The binder covers an exposed β-strand edge, with its flanking helices and loops, on ribosomal RNA small subunit methyltransferase G from Deferribacterales. This surface offers backbone groups for strand pairing, along with nonpolar patches set among charged side chains.

Target sequence: MDLNKWISVDTTIENKLHIIYEKHMNSVHNLTSIKDKEEFFVKHYLDSIYIFNIYDFQFKTVMDVGSGGGFPGVVIALFYPESTVYLVESIRKKCDFLVELVRDVQLKNVEVINSRVENLKEPSCDLIVSRGVGKIKNILNWTTGVSRETSCWLFYKGENVFEEIKDANKLLKKKNMRFENVRVENPFKRTYTIINYI

Starting minibinder, 90 residues: MARELTDDELIRLLDRLLRIFRPEAAPPDPDADRPLADGRAEEILDEAEGLAKEERAWLARGGYVIIRYNLQDLRRHRPPVVVFIRPYDR

Predicted starting complex, target first:
Amino acid sequence: MDLNKWISVDTTIENKLHIIYEKHMNSVHNLTSIKDKEEFFVKHYLDSIYIFNIYDFQFKTVMDVGSGGGFPGVVIALFYPESTVYLVESIRKKCDFLVELVRDVQLKNVEVINSRVENLKEPSCDLIVSRGVGKIKNILNWTTGVSRETSCWLFYKGENVFEEIKDANKLLKKKNMRFENVRVENPFKRTYTIINYI
Amino acid sequence: MARELTDDELIRLLDRLLRIFRPEAAPPDPDADRPLADGRAEEILDEAEGLAKEERAWLARGGYVIIRYNLQDLRRHRPPVVVFIRPYDR
Repeated sequence: MDLNKWISVDTTIENKLHIIYEKHMNSVHNLTSIKDKEEFFVKHYLDSIYIFNIYDFQFKTVMDVGSGGGFPGVVIALFYPESTVYLVESIRKKCDFLVELVRDVQLKNVEVINSRVENLKEPSCDLIVSRGVGKIKNILNWTTGVSRETSCWLFYKGENVFEEIKDANKLLKKKNMRFENVRVENPFKRTYTIINYI
Repeated sequence: MARELTDDELIRLLDRLLRIFRPEAAPPDPDADRPLADGRAEEILDEAEGLAKEERAWLARGGYVIIRYNLQDLRRHRPPVVVFIRPYDR
């Protein structure tokens, strides 16, 4: 897979992406069903970072809610080494995998937090991201304690985001928030939902 | 001087807009085509239908589309902002 068609990748980043891939393929945790290397690079790496070429996020701190196998958080940390990325995961065995992954890749800007996010009162983060964890309105409610008036939410969604936005409508109005959808069809299908305070 | 939309009108306008831009994801709704009483809200929907055709054509060319929904703007009859952007080319 030539990621440089779509995003800028130097040799150091590329080598670390291969280490992440190998760690996942050799893991007993089965955190992904994707075994094909090209599909893995598209569905986990390109999917994680492509939006950062499209949308101008302003951030120093990122929280990945329900990080699972580390996506999108580990990829964000790799491409934005000046940021601090918190991988929040409630399942202990998944956190153990993430700690090993972060160590093996030598990601110095990542902290793994074994907690339900709704129980956190710190850190407050500039960018809160989530992929495949739950409904937008639930995550907005759960992340109150780790957000501030300048925080931005980035959700990795699919075709069913229509129902989630409709369900979140009253909450967005109450909190004085706007949302933006960024639809991508090539080289993969994704809807990114971005939510900000007005 | 135009009055703001009520909460019920706003919810209906938002639902109609989302269906226009994402019809393939919308569940069946027997009231989906029922007109809004507010004529300016219907003008927003007419514009949105044209933009949705442009979106489909733009996506087919490998572009991407940003659609911004601001609920306070919609309440005041200001339409969503739609931006058509070429894909990143390296």

The binder's first strand pairs with the target's Phe179, Asn181 and Arg183, while its first helix lies against the target's Phe162, Ile165 and Phe179. All structures and binding outcomes here are computed predictions, not measurements. Each trial makes a substitution in the incumbent, the best design so far.

## Trial 1: Arg22Phe

The binder's Arg22, in a loop after the first helix, rests against the target's Arg183, another positive residue. What does Arg22Phe do?

Prediction: It is expected to help, and the variant becomes the incumbent. Phe22 contacts the target's Val161, Phe162, Asn181, Arg183 and Thr191, probably replacing charge repulsion with a well-seated ring.

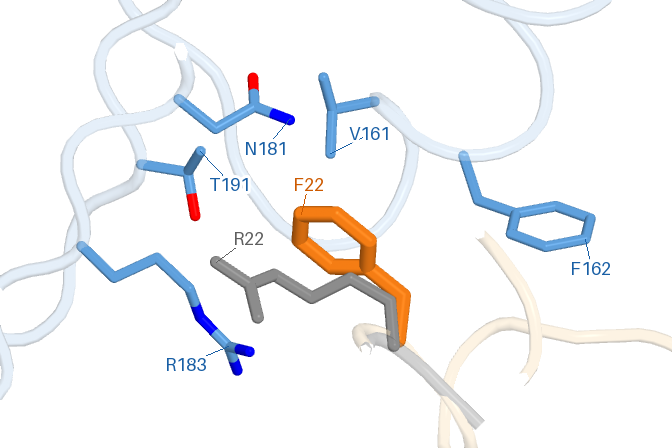
Arg22Phe, with the old side chain gray, the new one orange, and target residues Val161, Phe162, Asn181, Arg183 and Thr191 blue. Here and below, any dashes link polar atoms that lie close in one sampled model; the text follows the consensus of the predictions, so the two can differ.

## Trial 2: Arg90Tyr

In the incumbent, the C-terminal Arg90 touches the target's Asn53. How does Arg90Tyr fare?

Prediction: It is predicted to diminish binding, so Arg90 stays. The variant cannot be placed reliably on the target, which leaves the cause open.

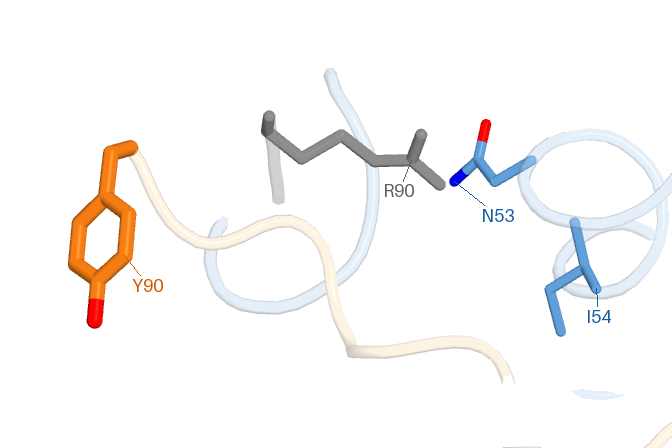
Arg90Tyr overlaid on the earlier design's pose, with target residues Asn53 and Ile54.

## Trial 3: Asp89Arg

Asp89, in the binder's tail, has no lasting contact with the target. Does reversing its charge with Asp89Arg matter?

Prediction: Binding is expected to stay about the same, and the incumbent stands. Arginine finds no regular partner either, which may explain the indifference.

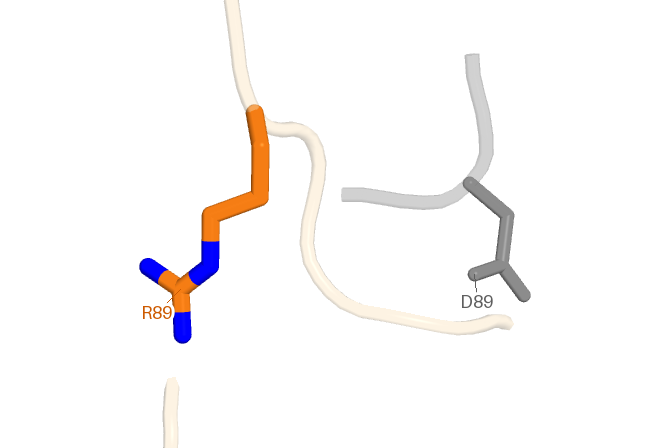
Asp89Arg, with the old binder overlaid on the new pose and no target residue near enough to draw.

## Trial 4: Arg19His

On the binder's first helix, Arg19 leans on the target's Phe162, close to its positively charged Lys166. What follows from Arg19His?

Prediction: This substitution is expected to hurt and is set aside. Histidine still touches Phe162, and the like-charge pairing disappears, so the contacts do not explain the loss. Perhaps arginine's longer chain covers the ring better.

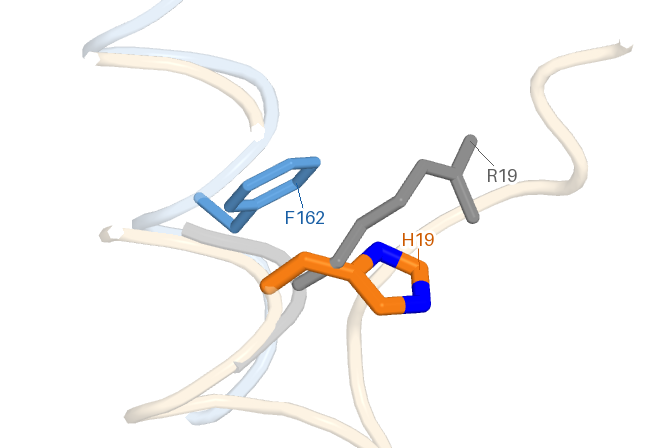
Arg19His beside the target's Phe162.

## Trial 5: Tyr64Gln

Tyr64, on the binder's first strand, touches the target's Tyr50, Ile54 and Val184 and hydrogen-bonds to Tyr50. What happens with Tyr64Gln?

Prediction: Modelled binding is essentially unchanged, and the incumbent keeps tyrosine. Glutamine reproduces the hydrogen bond and the other contacts, suggesting that they do not require an aromatic ring.

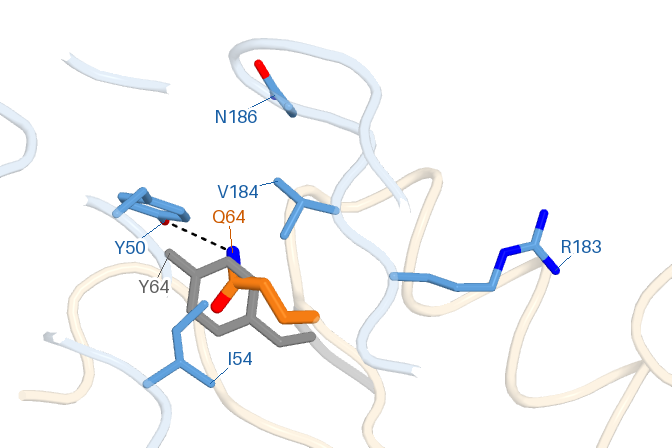
Tyr64Gln among target residues Tyr50, Ile54, Arg183, Val184 and Asn186.

## Trial 6: Tyr69Phe

Farther along that strand, Tyr69 lies against the target's Phe179, and their backbones share a hydrogen bond. What does removing the hydroxyl with Tyr69Phe do?

Prediction: The change is predicted to diminish binding, so Tyr69 remains. Phenylalanine preserves both interactions, although the binder's Phe22 loses touch with the target's Thr191. The local contacts do not reveal why the hydroxyl matters.

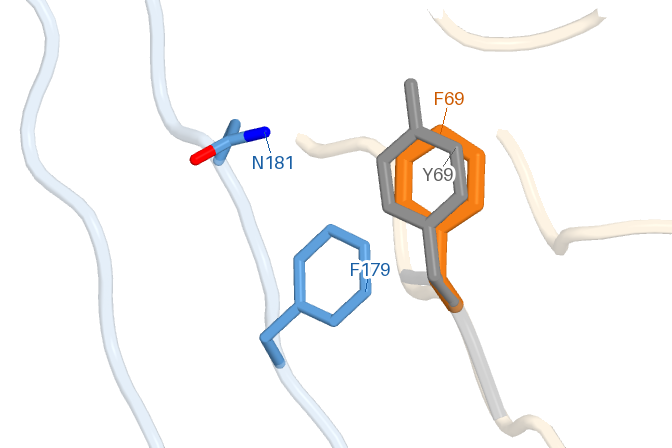
Tyr69Phe with target residues Phe179 and Asn181.

## Trial 7: Arg68Asn

The binder's strand residue Arg68 lies against the target's Arg178 and Glu180, sharing the former's charge and forming a salt bridge with the latter. How does Arg68Asn compare?

Prediction: Asparagine is expected to hurt and is not kept. It touches and hydrogen-bonds to Glu180, while the binder's Glu24 gains a salt bridge to the target's Arg183. An attraction and a repulsion vanish together at position 68, and the contacts alone do not account for the decline.

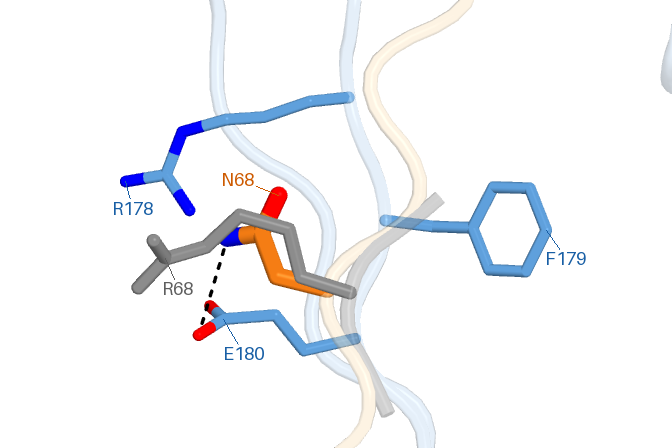
Arg68Asn opposite target residues Arg178, Phe179 and Glu180.

## Trial 8: Ala26Ile

Ala26, in the loop after the binder's first helix, sits against the target's Phe162. What comes of the larger side chain in Ala26Ile?

Prediction: It is predicted to diminish binding sharply, and alanine stays. No dependable bound arrangement emerges. One possibility is that branched isoleucine needs more room than this loop has beside Phe162.

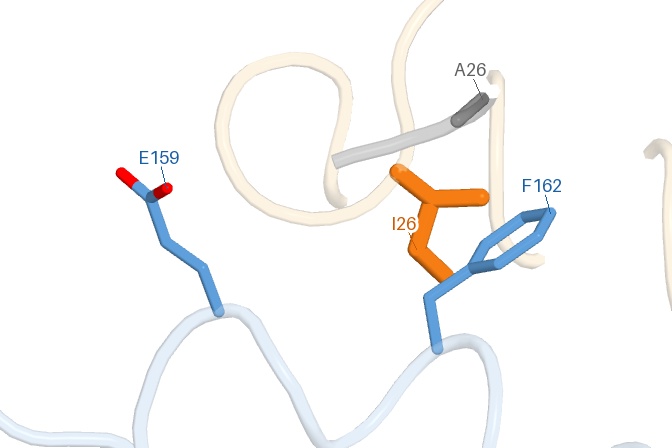
Ala26Ile overlaid on the earlier design's pose, with target residues Glu159 and Phe162.

## Trial 9: Glu55Trp

From the binder's second helix, Glu55 forms a salt bridge with the target's Arg183. What is the effect of Glu55Trp?

Prediction: Tryptophan is expected to hurt, so the incumbent holds. Trp55 meets the target's Glu185 instead, and the binder shifts. Its Ile11, Leu14 and Tyr64 gain contacts, while its Leu18 leaves the target's Ile165 and its Arg19 leaves the target's Phe162. The lost salt bridge may help set the binder's position.

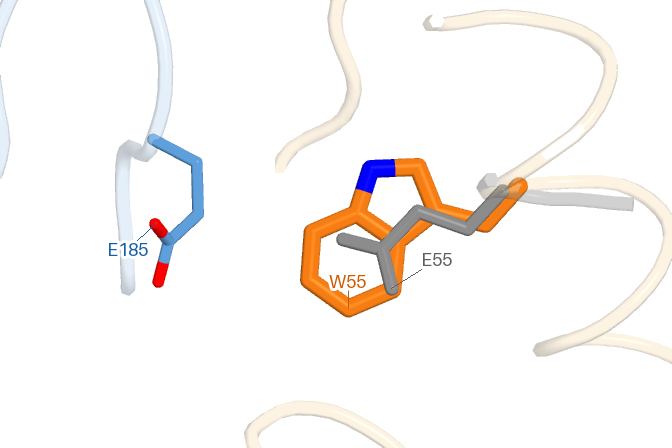
Glu55Trp near the target's Glu185, with the old binder overlaid on the new pose.

## Trial 10: Glu55Asp

Glu55Asp keeps the negative charge that pairs with the target's Arg183, on a side chain one carbon shorter. How does it fare?

Prediction: It is expected to hurt badly, and Glu55 is retained. The variant's placement is uncertain, but both substitutions here fit the idea that the salt bridge needs reach as well as charge.

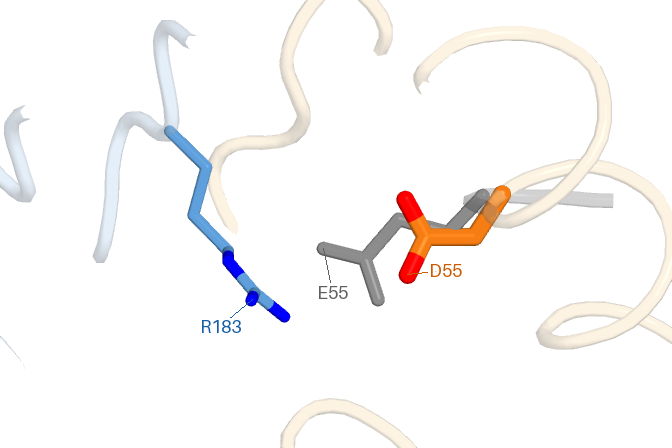
Glu55Asp overlaid on the earlier design's pose, with the target's Arg183.

## Trial 11: Arg68Met

The binder's Arg68 still lies across the target's Arg178 and Glu180. What does Arg68Met, long but uncharged, do there?

Prediction: Methionine is predicted to diminish binding greatly and is dropped. The modelled complex is too uncertain to supply contacts. A nonpolar side chain plausibly suits these charged neighbours poorly, having no hydrogen bond to donate to Glu180.

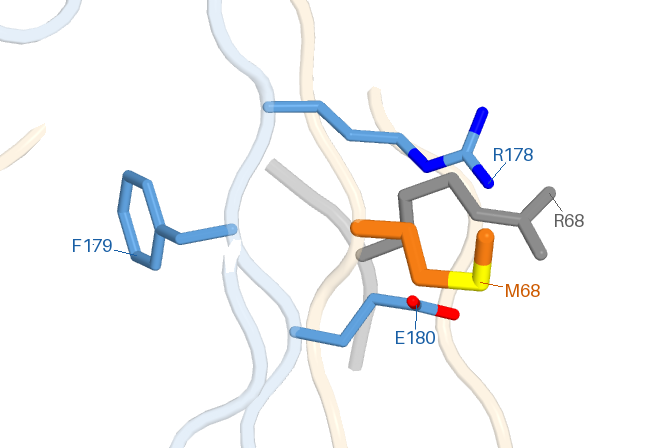
Arg68Met overlaid on the earlier design's pose, with target residues Arg178, Phe179 and Glu180.

## Trial 12: Asn70Tyr

Asn70, in the loop just past the binder's first strand, touches the target's terminal Ile198. What about Asn70Tyr?

Prediction: Asn70 stays, because tyrosine is expected to hurt considerably. The binder has no well-defined position on the target. The ring might crowd Ile198 or disturb the loop, though this is conjecture.

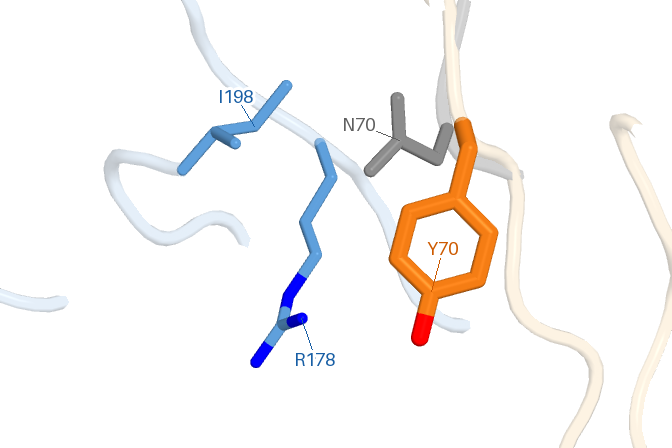
Asn70Tyr with target residues Arg178 and Ile198.

## Trial 13: Arg68Ser

Arg68Ser puts a short polar side chain where the binder's arginine bridges to the target's Glu180 and abuts its Arg178. Which way does this go?

Prediction: Serine is predicted to boost binding greatly and joins Phe22 in the new incumbent. It touches and hydrogen-bonds to Glu180, with no contact to Arg178. Relief of repulsion may contribute, but asparagine makes the same contacts and fares worse than arginine. The difference could lie in serine's smaller size or better suitability for a strand.

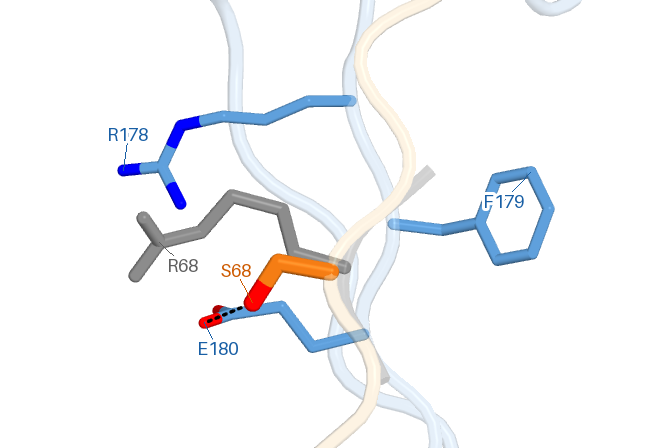
Arg68Ser opposite target residues Arg178, Phe179 and Glu180.

## Trial 14: Tyr88Arg

In the binder's tail, Tyr88 only grazes the target's Lys5 and Trp6. Does Tyr88Arg make a difference?

Prediction: It is expected to hurt severely, so tyrosine remains. Arginine just brushes the target's Asn53, and the binder's Ile66 gains contact with the target's Glu180. Such modest changes leave the size of the loss unexplained.

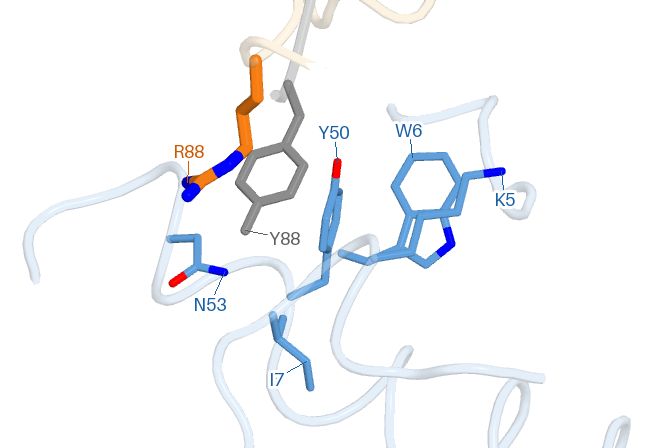
Tyr88Arg with target residues Lys5, Trp6, Ile7, Tyr50 and Asn53.

## Trial 15: Tyr64Ala

The binder's Tyr64 hydrogen-bonds to the target's Tyr50 and also contacts its Ile54 and Val184. What happens when Tyr64Ala leaves a methyl group there?

Prediction: The substitution is expected to help and is carried forward. Ala64 touches only Ile54, but the binder's Leu59 and Ala60 gain backbone hydrogen bonds to the target's Asn186, and its Ile66 reaches Ile54. Less bulk apparently lets neighbouring parts of the binder settle closer.

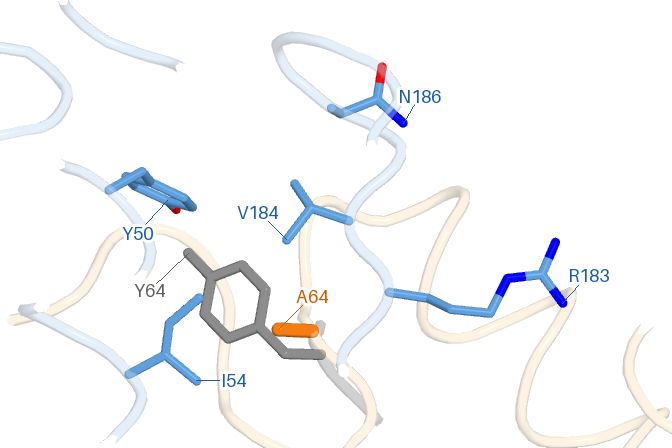
Tyr64Ala among target residues Tyr50, Ile54, Arg183, Val184 and Asn186.

## Trial 16: Ala64Asp

The incumbent's Ala64 rests on the target's Ile54. How does Ala64Asp compare?

Prediction: Aspartate is predicted to diminish binding steeply, and alanine is kept. Asp64 touches the target's Ile54 and Tyr50 and hydrogen-bonds to the latter, but the bonds to the target's Asn186 disappear. Their loss, together with the cost of a charge beside nonpolar Ile54, probably outweighs the new bond.

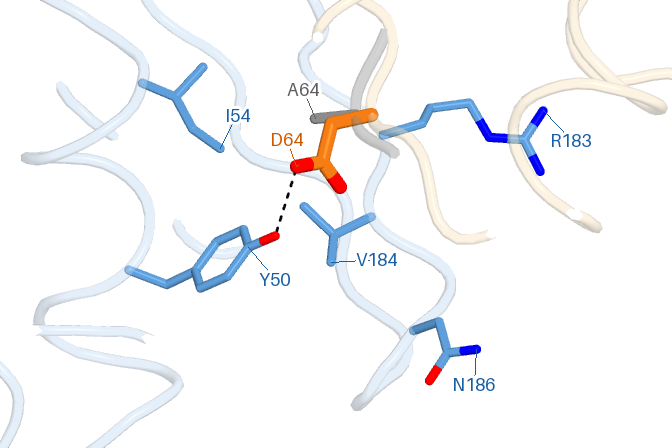
Ala64Asp among target residues Tyr50, Ile54, Arg183, Val184 and Asn186.

## What this surface asks of a binder

The best design overall is Arg22Phe + Tyr64Ala + Arg68Ser. It is predicted to bind far better than the start, with a confidently modelled interface.

Final sequence: MARELTDDELIRLLDRLLRIFFPEAAPPDPDADRPLADGRAEEILDEAEGLAKEERAWLARGGAVIISYNLQDLRRHRPPVVVFIRPYDR

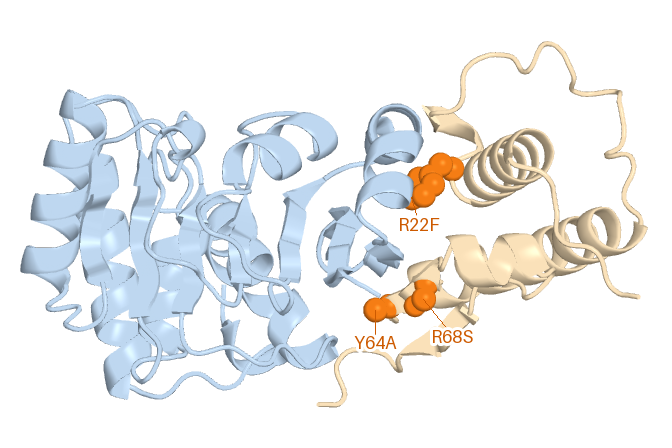
The whole final complex, with the target pale blue, the binder pale orange, and the side chains of Arg22Phe + Tyr64Ala + Arg68Ser as orange spheres.

The predictions favor a binder whose Val65, Ile67 and Tyr69 pair with the target's strand edge, while its Leu14 and Leu18 cover the nonpolar patch around the target's Phe179. Around this core, they favor phenylalanine at binder position 22, glutamate at 55 to reach the target's Arg183, alanine at 64 beside the target's Ile54, and serine at 68 to hydrogen-bond with the target's Glu180.

They also favor keeping the binder's Arg19, Tyr69, Tyr88 and Arg90, though each is compared with just one alternative. They disfavor added bulk at 26 or 70, aspartate or tryptophan at 55, negative charge at 64, and asparagine or methionine at 68. On this surface, a suitable charge or hydrogen bond appears to pay only when the side chain carrying it also has the length and shape to fit.